The target, a peroxiredoxin family protein from Psychromonas: MMIKYINADHLQDLMEAKKTCILNIVAAWCTDCTEQAKNVHSFAHSFTEKGISVFQINVQDEKNLFISPLHQQLTCLFGGHGFPRTILIKQGKIVDADNIEVISKKQLAQLADKFKKQLNLD

The starting design, a 63-residue minibinder: PPFYMSESERKEMLRMMRFLILMYENNKAAKGKDPEEIAKNQRAFEEALRILLEFVKKVIKKQ

This is the structural model for those sequences.
């Protein structure tokens, strides 16, 4: 199953509605993001089966050029640059945004375990 | 003539303002935390504000 892409508008609506979800912030030019894509489906599946949505947001089609000012502001909300960036949002609050370049199947499995503990899903 | 904003420009500006509100509320929730974290959050808020102001300046210039 492919991970659903959303935009900054949709994320803002989710956060204002106090939703819990996982975000993967990517850039279309980013080779690490392309490599991560090979492994990210199994990561997403483990959360989706537990009722936690996993979304991707593309913020740049070209290096250093955001697709809109709103998507540029989105990166400020998470505290900076670095792609891919994998983020846990809990009840509309950013609780963990410091997961940059988590790419391999093993690294993503470790991140999934970390997020499940933060969500009390053990 | 009255100040004009296209529907898409108006939507974008309102969305950008709403992100600033989210950042403000997030920073308020961190009150009493590590001073370095507070300073980092303030810099991020100021950058997000700068982005909004540049957008508004472009709209004003078009009039």
């Amino acid at each position: 199953m492919m991970i659903k892409y959303i935009n900054a508008d949709h994320l803002q609506d989710l956060m204002e509605a106090k939703k819990t979800c996982i975000l993967n912030i990517v850039a279309a030019w980013c080779t690490d993001c392309t490599e991560q894509a090979k492994n990210v489906h199994s990561f997403a599946h483990s959360f989706t089966e537990k009722g936690i949505s996993v979304f991707q947001i593309n913020v740049q089609d070209e290096k250093n050029l955001f697709i809109s000012p709103l998507h540029q502001q989105l990166t400020c909300l998470f505290g900076g640059h670095g792609f891919p960036r994998t983020i846990l949002i809990k009840q509309g609050k950013i609780v963990d945004a410091d997961n940059i370049e988590v790419i391999s199947k093993k690294q993503l499995a470790q991140l999934a375990d970390k997020f499940k503990k933060q969500l009390n899903l053990d | 003539p009255p100040f004009y904003m296209s529907e898409s420009e108006r939507k974008e500006m309102l969305r950008m303002m709403r992100f600033l509100i989210l950042m403000y509320e997030n920073n308020k929730a961190a009150k009493g935390k590590d001073p370095e974290e507070i300073a980092k959050n303030q810099r991020a808020f100021e950058e997000a504000l700068r982005i909004l102001l540049e957008f508004v300046k472009k709209v004003i210039k078009k009039q």

All structures here were computed, and each effect reflects a prediction of interface quality rather than a measurement.

The site was mostly helical. On one side, target D9, Q12, D13 and E16 formed an acidic, polar edge, which met R15 and R18 from the binder's first helix. Beside it, target P69, L70, L74, C76 and L77 formed a largely hydrophobic patch around Q73. Binder M16, F19 and M23 covered this patch from the first helix, joined by E47, A48 and I51 from the second. Each variant was made from the incumbent, the best design so far, and compared with it.

The mutations E12Y and R18S seemed to hurt predicted binding badly. Binder R18 had formed salt bridges with target D13 and E16, whereas the short, neutral serine only grazed target Q12 and E16. Binder Y12 rested against target L70, replacing a hydrogen bond to that residue's backbone, and binder M16 lost touch with the same leucine. Removing a positive charge from an acidic edge was a plausible cost, although the two mutations were not separated.

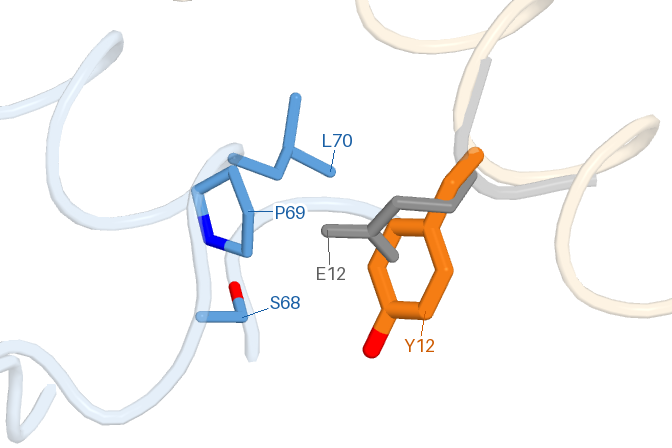
Binder E12Y near target S68, P69 and L70, with the old side chain in gray, the new one in orange and target residues in blue. These views use one predicted model apiece and draw its polar contacts as dashes; the text follows the consensus of the predictions, so the two can differ.

After L22I and L52Y, predicted binding remained comparable, and the starting design stayed the incumbent. Binder I22 kept the leucine's contacts with target Q12 and M15, as might be expected of a side chain of the same size, and also reached target E16. Binder position 52 only brushed target Q73 as either leucine or tyrosine, which suggested that it had little part in the interface.

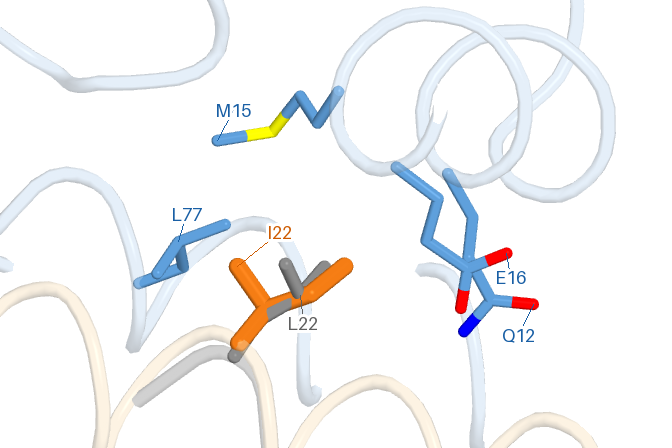
Binder L22I beside target Q12, M15, E16 and L77.

Under M16L and A48Q, predicted affinity fell sharply. Binder M16 had lain across target P69, L70 and Q73, but leucine scarcely reached Q73. Binder Q48 still made a hydrogen bond to target Q73, though without the alanine's contact with C76. The binder also shifted, and its R15 lost packing and a hydrogen bond at target D9. Branched leucine may have fitted less well than flexible methionine, or glutamine may have needed too much room.

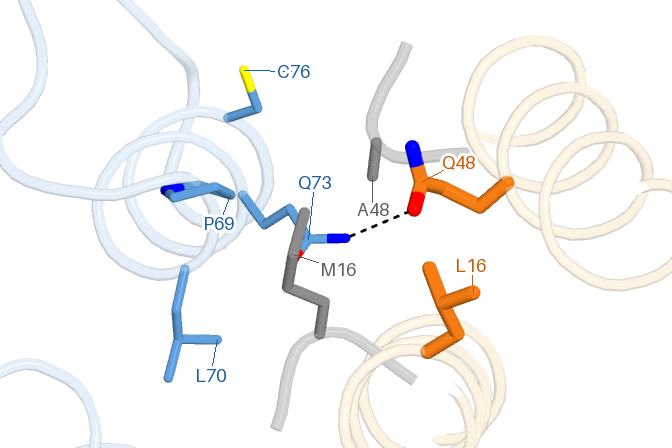
Binder M16L and A48Q with target P69, L70, Q73 and C76.

The next variant carried R15H and F19Q, and modelled binding was greatly diminished. No reliable pose emerged, so only the old contacts offered clues. Binder R15 had formed salt bridges with target D9 and D13 and hydrogen bonds with Q12, while binder F19 had sat among target A8, Q12, L70, L74 and L77. A shorter, mostly neutral histidine and a polar glutamine were both plausible mismatches for those surroundings.

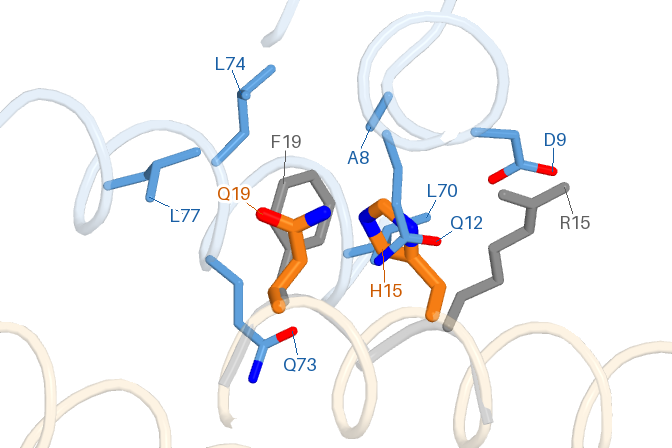
Binder R15H and F19Q, laid onto the earlier design's pose, with target residues including D9, Q12, L70, L74 and L77.

With E12F and R15G, binding was expected to be much poorer. Glycine kept the backbone hydrogen bond to target Q12 but lost everything the arginine side chain had supplied, including the salt bridges to target D9 and D13. Binder F12 leaned on target P69, while binder M16 came away from target P69 and L70. The lost charge pairing probably mattered, and glycine also tends to destabilize helices, but a cost from the phenylalanine could not be excluded.

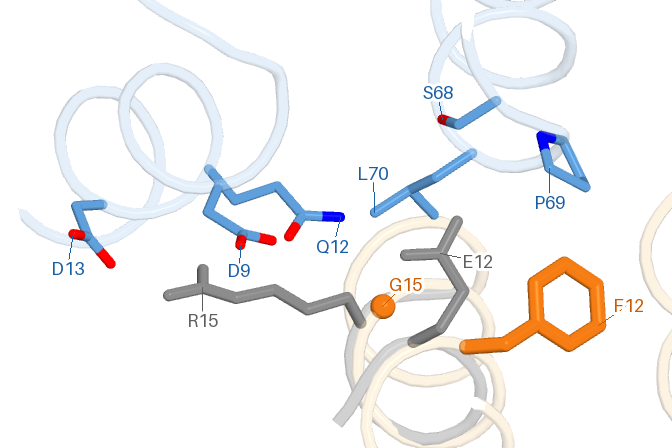
Binder R15G and E12F with target D9, Q12, D13, S68, P69 and L70.

After M23S and I51D, the predicted interface was plausibly far less stable, and the binder could not be placed with confidence. In the incumbent, binder M23 had covered target C76 and L77, and binder I51 had lain against target P69, Q72 and Q73. Both mutations put polar groups at the hydrophobic patch. Aspartate looked especially unsuitable, since burying a charge without a partner is costly, though it was never tried alone.

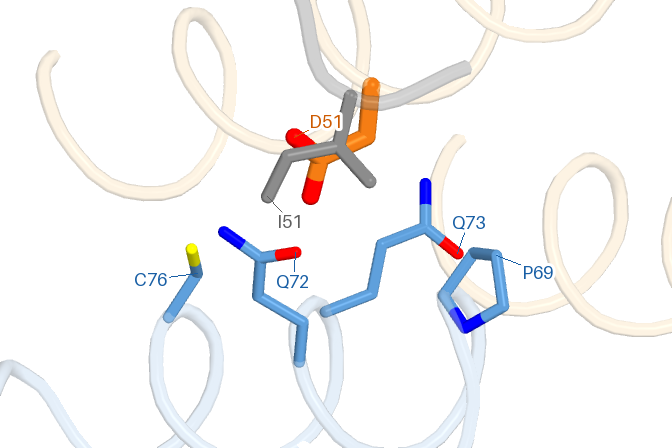
Binder I51D, laid onto the earlier design's pose, with target P69, Q72, Q73 and C76.

Pairing R15H with F19P appeared to hurt computed binding severely. Binder H15 only skimmed target D9, Q12 and L70, with none of the arginine's salt bridges. Binder P19 still touched target Q12, L70, Q73 and L74, but proline lacks the amide hydrogen that a helical hydrogen bond requires. It may therefore have strained the first helix even while making reasonable contacts.

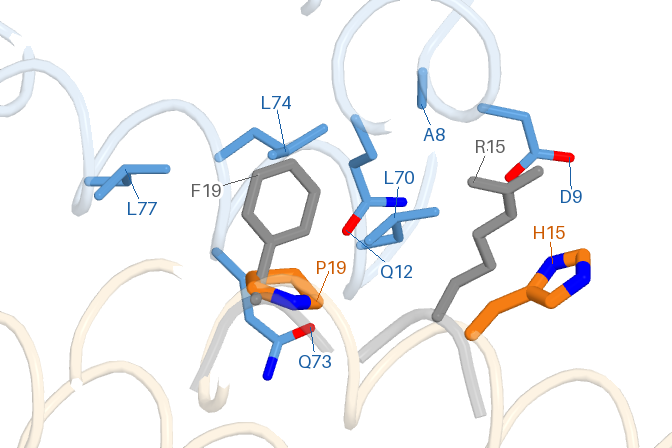
Binder F19P and R15H among target A8, D9, Q12, L70, Q73, L74 and L77.

Predicted binding after M16N and R18H deteriorated greatly, and there was no trustworthy pose to inspect. Asparagine was a short, polar substitute for a methionine that had spanned target P69, L70 and Q73. Histidine was unlikely to reproduce the arginine's salt bridges with target D13 and E16. The pair may have disrupted contacts with both parts of the site at once.

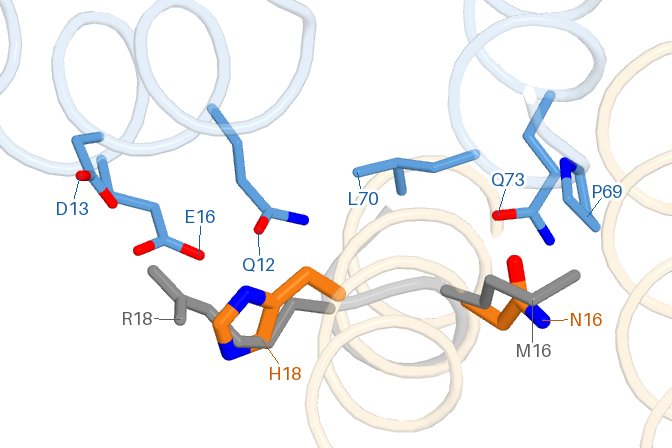
Binder R18H and M16N, laid onto the earlier design's pose, with target Q12, D13, E16, P69, L70 and Q73.

Under E12Y and I51S, expected affinity dropped steeply, and the binder's placement was again uncertain. Serine offered little of the nonpolar surface that binder I51 had presented to target P69, Q72 and Q73, echoing the aspartate tried there. However, the earlier variants with an aromatic residue at binder position 12 had also fared badly, so either mutation could have been responsible.

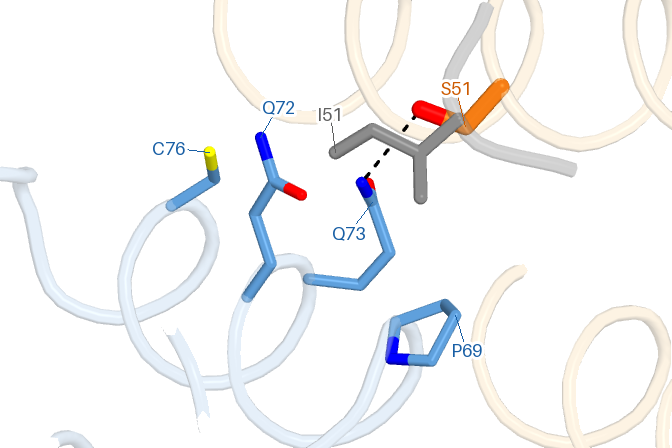
Binder I51S with target P69, Q72, Q73 and C76.

When E12D and L22E were examined, modelled binding was essentially unaffected, and neither was kept. Binder D12 lost the hydrogen bond to the backbone of target L70, while binder E22 traded packing against target Q12 and M15 for a salt bridge with target K18. Elsewhere, binder R15 lost several polar contacts, including its bridge to target D13, and binder F19 gained target L11 and F78. The gains and losses may have cancelled.

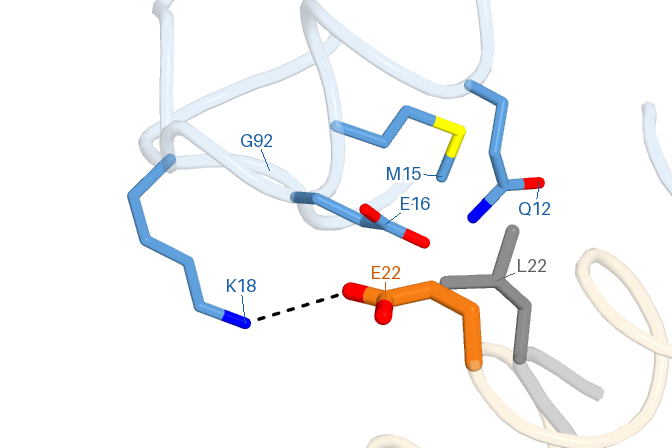
Binder L22E near target Q12, M15, E16, K18 and G92.

With M16N and M23V, binding was predicted to be far poorer. Binder N16 hardly met target Q73 and no longer covered P69 or L70, while binder V23 kept target L77 but lost C76. The binder moved, gaining a salt bridge from its E25 to target K18 as its R15 lost packing and a hydrogen bond at target D9. Every variant replacing binder M16 had fared badly, which pointed to that methionine without isolating it.

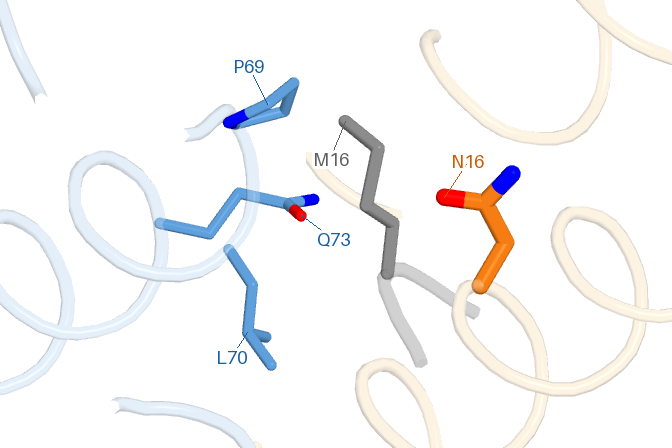
Binder M16N with target P69, L70 and Q73.

After E12M and F19L, the modelled interface was plausibly more stable, and this variant became the incumbent. Binder M12 gave up the hydrogen bond to the backbone of target L70 and instead lay against both P69 and L70. Binder L19 settled on target L70, Q73 and L74, and binder A48 gained packing against target Q73. A flexible nonpolar chain may have suited the rim of the patch better than glutamate, while leucine kept the center hydrophobic. The credit belonged to the pair.

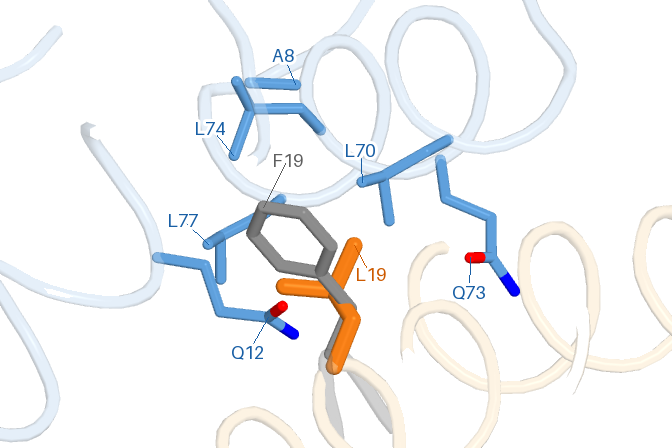
Binder F19L among target A8, Q12, L70, Q73, L74 and L77.

Adding M23A and I51V seemed to help predicted binding, and both were carried into the new incumbent. Although smaller, binder A23 still touched target L77, and binder V51 still met target P69, Q72 and Q73. Binder L19 now also reached target Q12 and L77, and the backbone of binder M16 formed a hydrogen bond to target Q73. Trimming these side chains while keeping them nonpolar may have let the helices seat more closely.

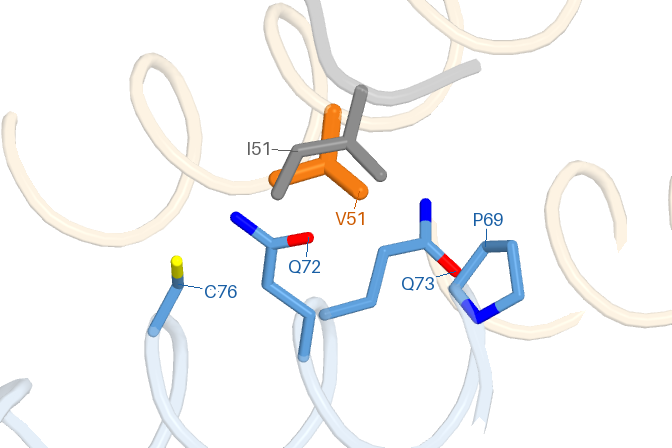
Binder I51V with target P69, Q72, Q73 and C76.

Computed binding after K11R and E37K deteriorated, so the incumbent stood. Binder position 11 made no lasting contact as either lysine or arginine. Binder E37 had sat near the like charge of target D98, so a lysine might have looked attractive, but it found no steady partner. Binder L19 lost its contact with target Q12, yet the contacts did not clearly explain the decline.

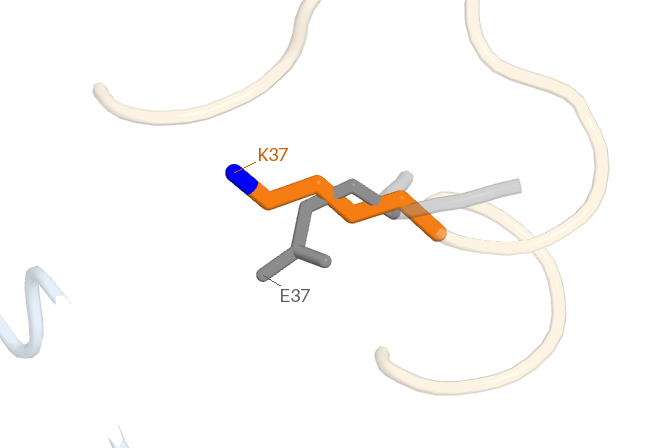
Binder E37K, with no target residue near enough to be drawn.

Under K40E and Q42A, predicted affinity went down. Binder K40 had formed a salt bridge with target D98, which glutamate could not keep, while binder position 42 had no stable contact before or after. Binder L19, A23 and N26 also lost packing against target Q12, L77 and K93, respectively. The charge reversal was the likelier cause, though it was not tested alone.

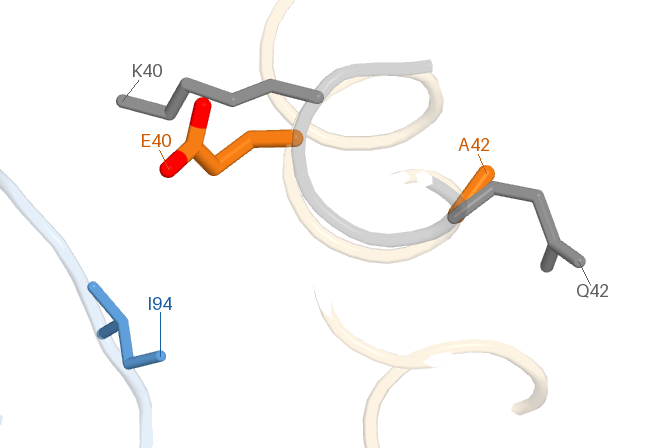
Binder K40E and Q42A, with the old binder laid onto the new pose, and target I94.

When A44R and F45I were examined, expected binding was about the same, and neither was kept. Binder R44 retained the alanine's contact with target L77, extended to F78 and G79, and formed a salt bridge with D98. It also came near the positive charge of target R85, which may have offset those gains. Binder position 45 only grazed target L77 with either side chain.

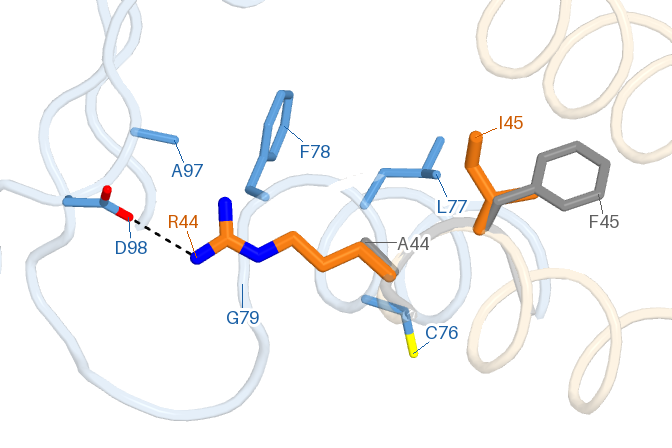
Binder A44R and F45I with target C76, L77, F78, G79, A97 and D98.

The best design overall carried E12M, F19L, M23A and I51V. It was predicted to bind far better than the starting design, through a confidently modelled interface.

Its sequence: PPFYMSESERKMMLRMMRLLILAYENNKAAKGKDPEEIAKNQRAFEEALRVLLEFVKKVIKKQ

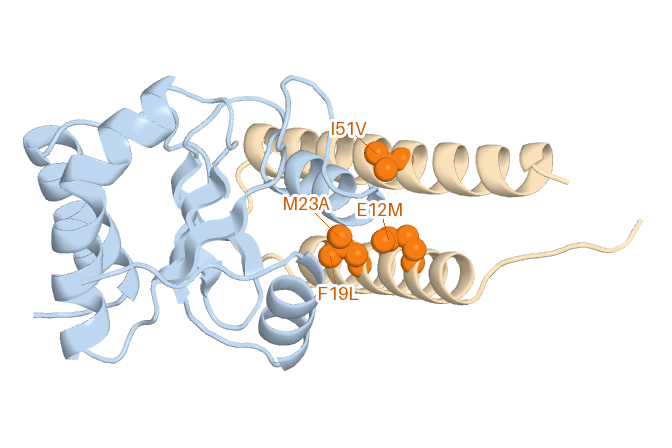
The whole final complex, with the target in pale blue, the binder in pale orange and the side chains that differ from the start as orange spheres.

Because mutations came in pairs, the preferences at single positions remained inferences. At the acidic edge, the predictions favored long, positive side chains: binder R15 against target D9, Q12 and D13, and binder R18 against target D13 and E16. They also favored keeping binder K40 opposite target D98. Over the hydrophobic patch, they favored flexible methionines at binder positions 12 and 16, leucine at 19, and compact nonpolar residues nearby, with alanine at 23 and 48 and valine at 51. Binder positions 22, 44, 45 and 52 tolerated the substitutions tried. The predictions argued against removing either arginine, against polar residues at binder positions 16, 19 and 51, against aromatic rings at 12, and against glycine or proline in the middle of the first helix.